The target is an anti-sigma factor antagonist from Desulfuribacillus.

Target sequence: MQEKESSLTPPDLSQTKEHGMQIVSIKGKLTYGTTQEAKVRLKNLFDNSADGYIIDMADVEYIDSTGFGLLINFAKQIASIDRKMALIVTNDFIYDLFKISKFHLVFPVVKTKEEGFKVLKEQIDLPLPLRDY

Starting minibinder sequence: MSKIDRILLRFLIDNYIDLVKRRKELRKKKKKSKKEKKLEKKIEELIGWILDMIEDIIEEMDN

However plausible they seem, the structures and binding effects described here are predictions, computed rather than measured.

The first variant puts isoleucine in place of the binder's Leu46 and lysine in place of its Glu60. Per the model, these swaps probably leave recognition of the target intact. Both on the second helix, the two positions play different parts: isoleucine rests against the target's Leu97, Ile100 and Ser101 just as leucine does, while neither residue at 60 makes a lasting contact. The largely nonpolar patch seems to accept either isomer. The starting design remains the incumbent, the best design so far.

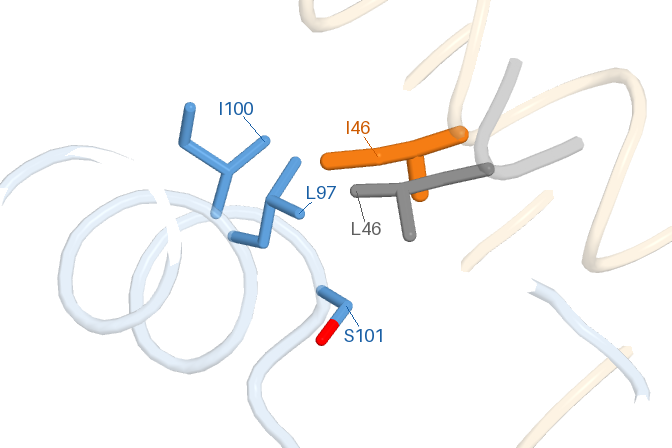
Isoleucine in place of Leu46 beside the target's Leu97, Ile100 and Ser101, with the old side chain gray, the new one orange and target residues blue. Each close-up shows one of several predicted models, with close polar atoms joined by dashes; the text follows the consensus of the predictions, so the two can differ.

With lysine in place of Asp18 and arginine in place of Leu46, predicted affinity decreases sharply, and no reliable binding mode emerges. In the incumbent, Asp18 on the first helix forms a salt bridge with the target's Lys102, which a lysine would be expected to repel. Arginine meanwhile brings charge to the nonpolar patch. Either could be responsible, and both are discarded.

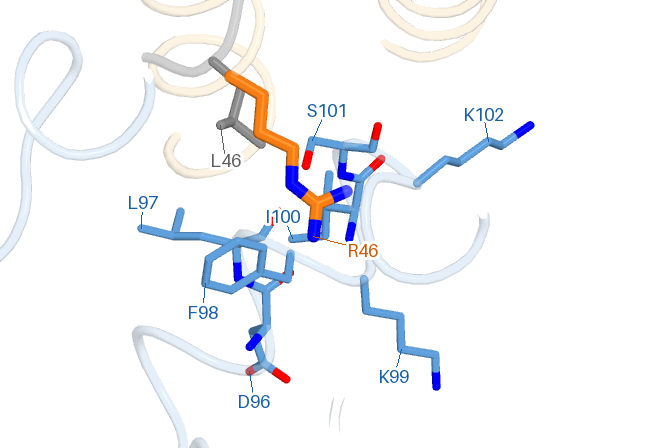
Arginine in place of Leu46, overlaid on the incumbent's pose near the target's Leu97, Ile100 and Ser101.

The sequence containing glutamate in place of Leu12 and alanine in place of Asp18 is predicted to bind far more loosely, and cannot be docked with confidence. Leu12, on the first helix, lies against the target's Phe103, an aromatic partner poorly suited to a carboxylate. Alanine cannot maintain the salt bridge to the target's Lys102. The incumbent stands.

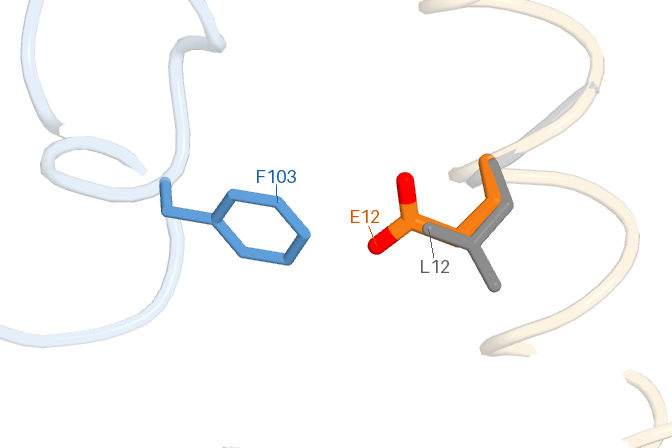
Glutamate in place of Leu12, overlaid on the incumbent's pose beside the target's Phe103.

Valine in place of Leu19 comes next, with tyrosine in place of Lys42. Per the model, the pair probably impairs recognition, leaving the pose uncertain. Leu19 only grazes the target's Ile100, but Lys42 does two jobs: its hydrocarbon stem lies along the target's Phe93, Leu97 and Ile100, and its charged tip pairs with Asp96. Tyrosine cannot supply that charge, a plausible cause of the loss. Neither swap is kept.

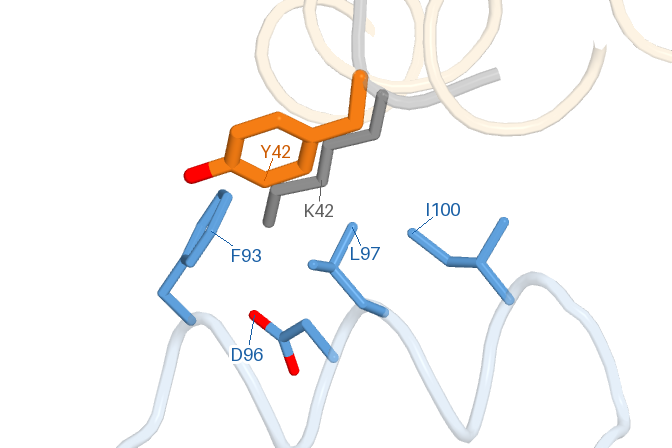
Tyrosine in place of Lys42, with the target's Phe93, Asp96, Leu97 and Ile100.

As a result of arginine in place of Ile7 and glutamate in place of Trp49, computed affinity falls steeply, with no dependable pose. The incumbent, which stays, sets Ile7 against the target's Tyr133 and spreads Trp49 across the target's Ile63, Asp64, Ser65, Phe68 and Leu97. Glutamate lacks the broad indole surface and would bring negative charge near Asp64, making it the likelier culprit.

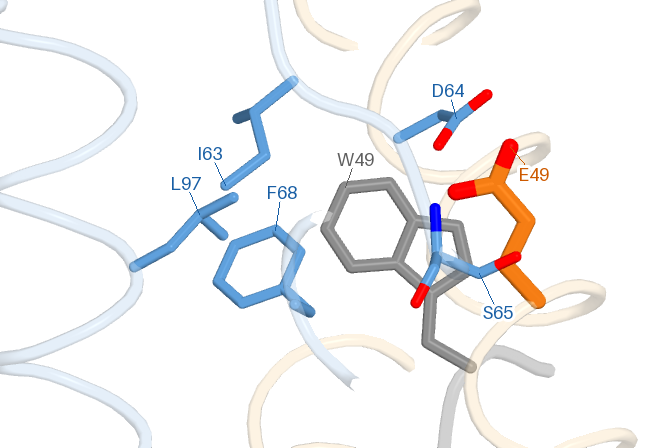
Glutamate in place of Trp49, with the target's Ile63, Asp64, Ser65, Phe68 and Leu97.

The variant containing glutamine in place of Arg10 and arginine in place of Leu46 is expected to bind much more loosely. It has no trustworthy pose and is set aside. Arg10 normally leans on the target's Tyr133, a contact glutamine may weaken. Arginine at 46 has now accompanied two large losses, whereas isoleucine is tolerated, suggesting that the surface around the target's Leu97 prefers a compact hydrocarbon.

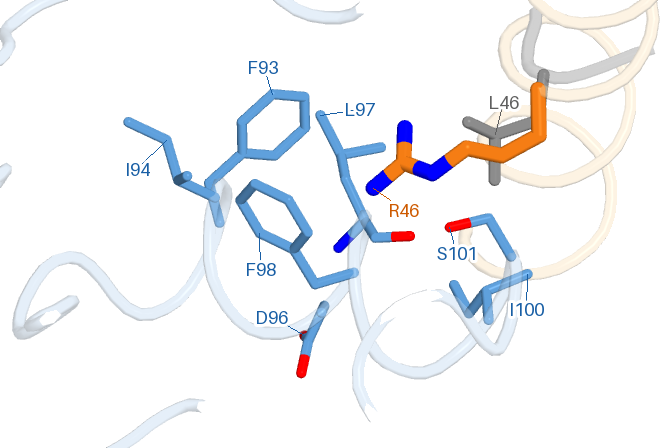
Arginine in place of Leu46, superimposed on the incumbent's pose near the target's Phe93, Leu97, Ile100 and Ser101.

Per the model, methionine in place of Arg10 together with proline in place of Asn15 probably impairs recognition severely. No convincing complex forms, and the incumbent holds. Asn15 hydrogen-bonds to the backbone of the target's Ser101. Proline cannot donate such a bond and tends to kink a helix, which could explain the result, though the change at 10 may contribute.

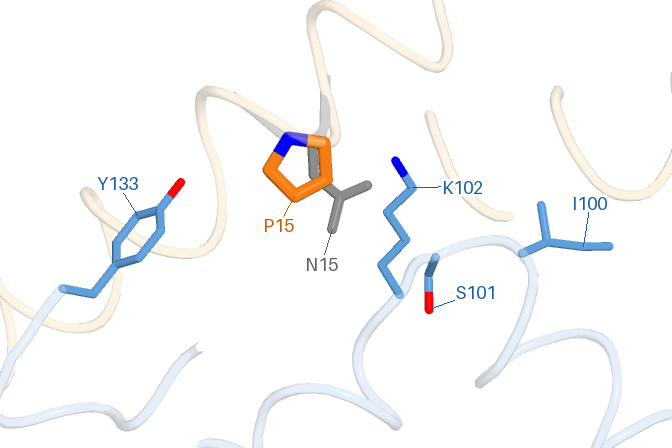
Proline in place of Asn15, overlaid on the incumbent's pose near the target's Ile100, Ser101, Lys102 and Tyr133.

With lysine in place of Arg10 and leucine in place of Met53, predicted affinity increases. Methionine on the second helix touches the target's Phe68, whereas leucine reaches both Phe68 and Ile72. The binder's Asp52 also gains a hydrogen bond to the target's Ser65, while Lys10 lets go of the target's Tyr133. A snugger fit of branched leucine is a reasonable inference, although the swaps are not tested apart. Both pass into the new incumbent.

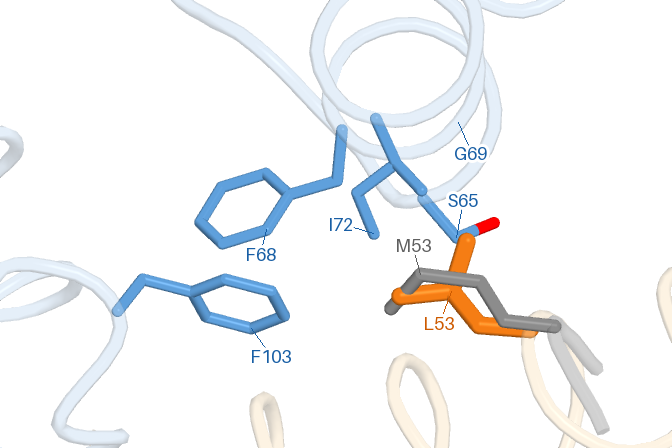
Leucine in place of Met53, with the target's Ser65, Phe68, Gly69, Ile72 and Phe103.

The sequence containing arginine in place of Ile7 and methionine in place of Phe11 is modelled as binding more loosely. Arginine retains the target's Tyr133 and adds Leu130. Phe11, however, nestles among the target's Lys102, Phe103, Val106 and Leu128, and methionine keeps only Val106 while picking up Pro129. A flexible chain probably fills this site less well than a flat ring. Neither swap goes forward.

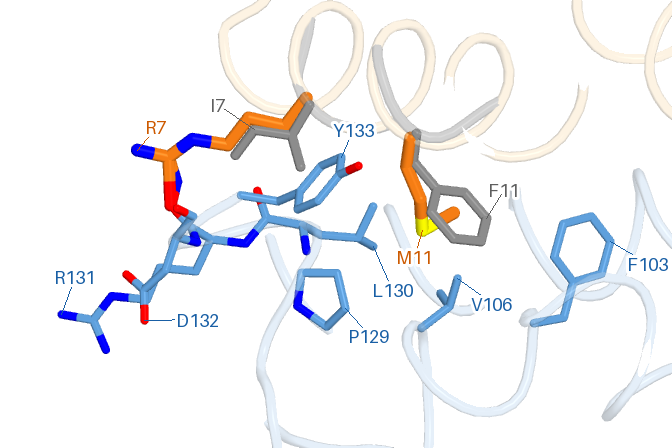
Methionine in place of Phe11 and arginine in place of Ile7, with the target's Phe103, Val106, Pro129, Leu130 and Tyr133.

Per the model, threonine in place of Ile43 and serine in place of Asp52 probably impair recognition. Ile43's faint contact with the target's Ile100 disappears, and the shorter serine merely brushes the target's Ser65, to which aspartate hydrogen-bonds. The missing bond is the more obvious cost, and the incumbent is retained.

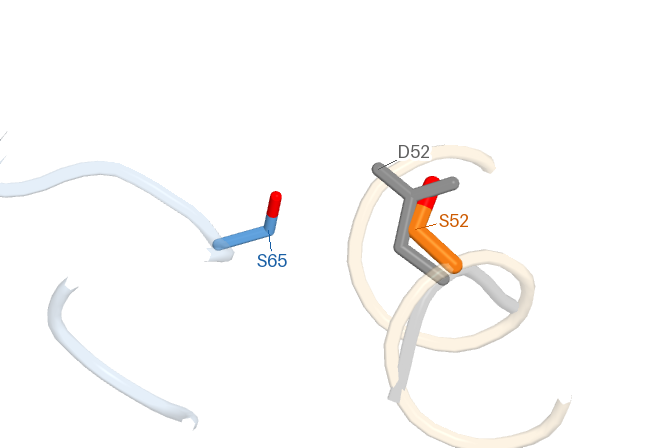
Serine in place of Asp52 beside the target's Ser65.

As a result of glutamate in place of Arg22 and phenylalanine in place of Leu53, computed affinity decreases and the pose becomes doubtful. Arg22 is only lightly in touch with the target's Ile100, so contacts say little about its charge reversal. Leu53 fits against the target's Phe68 and Ile72, where a rigid ring may be too bulky. The variant is dropped.

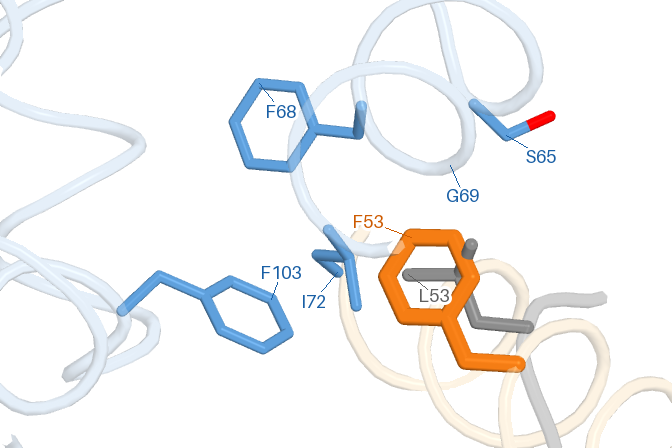
Phenylalanine in place of Leu53, with the target's Phe68, Gly69, Ile72 and Phe103.

The variant containing tryptophan in place of Lys42 and leucine in place of Ile50 is predicted to bind more loosely. Leucine gains a contact with the target's Phe103 that isoleucine lacks here. Tryptophan still covers the target's Phe93, Leu97 and Ile100 but forfeits the salt bridge to Asp96. As with tyrosine earlier, aromatic bulk seems not to compensate for the charge, so the incumbent stays.

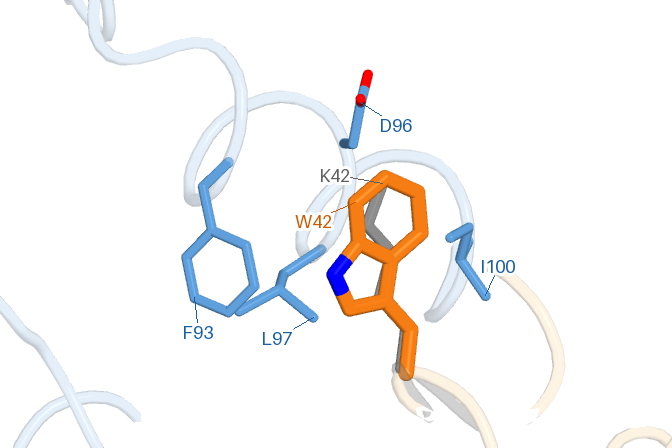
Tryptophan in place of Lys42, with the target's Phe93, Asp96, Leu97 and Ile100.

Per the model, glutamate in place of Asp5 combined with tyrosine in place of Glu60 probably harms recognition greatly, and the binder finds no reliable placement. In the incumbent, both original residues form salt bridges with the target's Lys76. One swap lengthens an acid and the other removes one. Yet Glu60 proved replaceable in the starting design, where it lacked this bridge, so the contacts do not fully explain so large a loss. Both swaps are discarded.

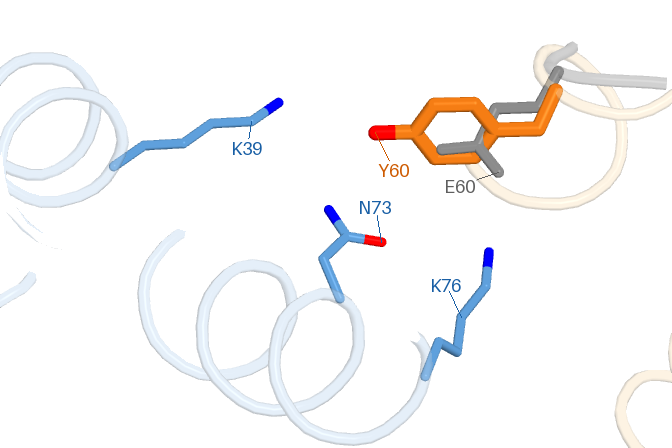
Tyrosine in place of Glu60, overlaid on the incumbent's pose near the target's Lys39, Asn73 and Lys76.

With isoleucine in place of Leu8 and arginine in place of Asn15, predicted affinity increases greatly. Isoleucine keeps leucine's partners, the target's Ile72, Lys76 and Leu130. Arginine preserves the hydrogen bond to the backbone of the target's Ser101 and lays its longer chain against Lys102 and Phe103. Neighbouring contacts shift too: the binder's Ile7 reaches the target's Arg131, and its Phe11 and Asp14 engage the target's Tyr133, the latter by a hydrogen bond. Phe11 loses the target's Lys102, and Leu12 eases away from the target's Phe103. Arginine's reach may drive the gain, but credit belongs to the pair, and this variant becomes the incumbent.

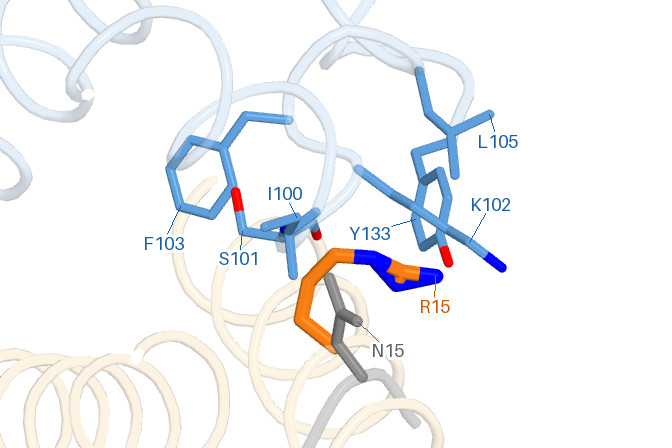
Arginine in place of Asn15, with the target's Ser101, Lys102, Phe103 and Tyr133.

The sequence containing aspartate in place of Trp49 and phenylalanine in place of Ile50 is expected to bind far more loosely, without a credible pose. An acid again replaces the indole spanning the target's Ile63, Phe68 and Leu97, and probably leaves that surface poorly covered. Ile50 now touches the target's Phe103, where a ring might add crowding. The incumbent is unchanged.

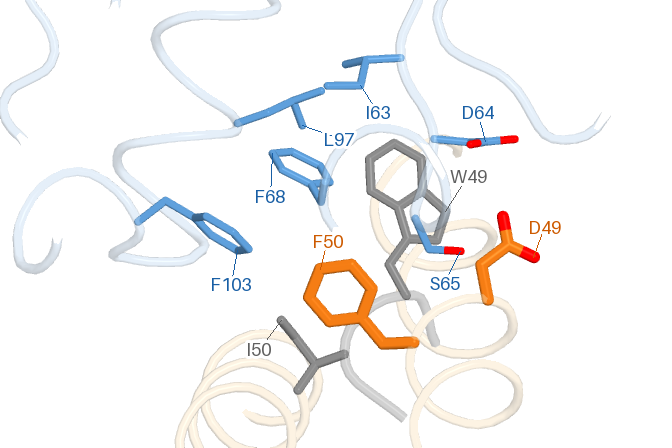
Aspartate in place of Trp49 and phenylalanine in place of Ile50, with the target's Ile63, Asp64, Phe68, Leu97 and Phe103.

Per the model, tyrosine in place of Leu12 and glycine in place of Lys28 probably impair recognition severely, and the docking is uncertain. Leu12 now just skims the target's Ile72 and Phe103, but there may be little room for a larger, hydroxyl-bearing ring. Lys28 has no persistent target contact, although glycine could loosen the first helix. Neither is adopted.

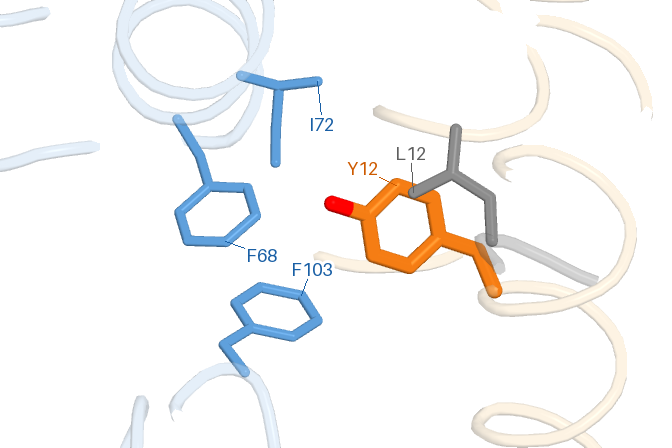
Tyrosine in place of Leu12, with the target's Phe68, Ile72 and Phe103.

As a result of arginine in place of Ile7 and tyrosine in place of Leu12, computed affinity drops sharply, with no dependable pose. Ile7 lies against the target's Leu130, Arg131 and Tyr133, so arginine could meet a like charge. Tyrosine at 12 fares as badly without the glycine swap, strengthening the suspicion that it does not fit. The incumbent stays.

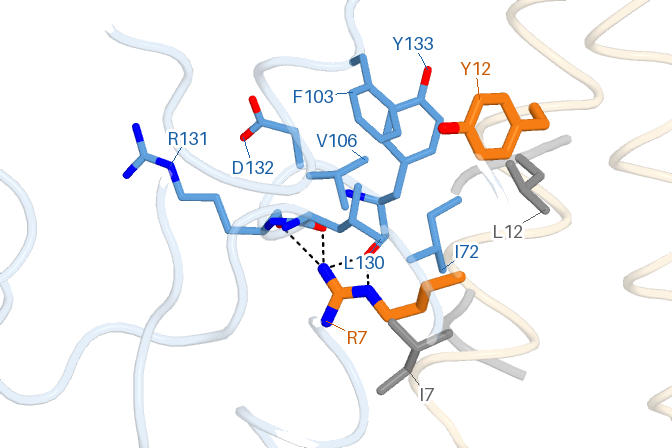
Arginine in place of Ile7 and tyrosine in place of Leu12, with the target's Ile72, Phe103, Leu130, Arg131 and Tyr133.

The best design overall thus carries Ile8, Lys10, Arg15 and Leu53. Its interface is modelled with confidence, and it is predicted to bind far better than the starting design.

Final sequence: MSKIDRIILKFLIDRYIDLVKRRKELRKKKKKSKKEKKLEKKIEELIGWILDLIEDIIEEMDN

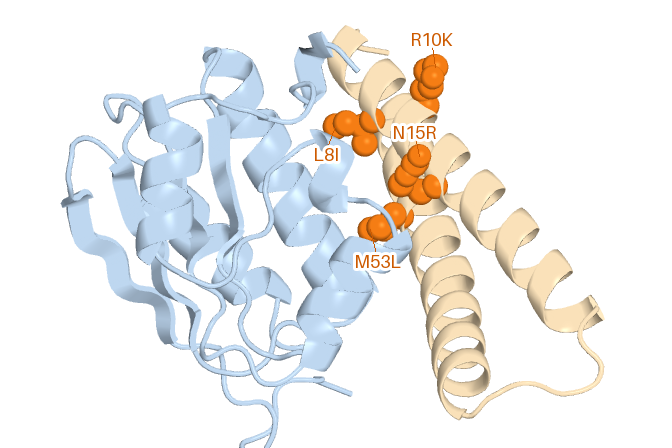
The final complex, with the target pale blue, the binder pale orange and side chains that differ from the start as orange spheres.

Since every swap is tested with a partner, preferences at single positions remain inferences. The predictions favor two helices with well-fitted hydrophobic side chains. On the first, Ile7 and Ile8 meet the target's Leu130, Phe11 engages its Phe103, Val106 and Tyr133, and position 12 stays leucine. On the second, Trp49 covers the target's Ile63, Phe68 and Leu97, flanked by leucine or isoleucine at 46 and leucine at 53.

Around this core they favor specific polar partners: Arg15 for the backbone of the target's Ser101, Lys42 for its Asp96, Asp18 for its Lys102, Asp5 for its Lys76 and Asp52 for its Ser65. They disfavor charge at binder positions 7, 12, 46 and 49, aromatic rings at 12, 42 and 53, loss of the ring at 11, and proline at 15.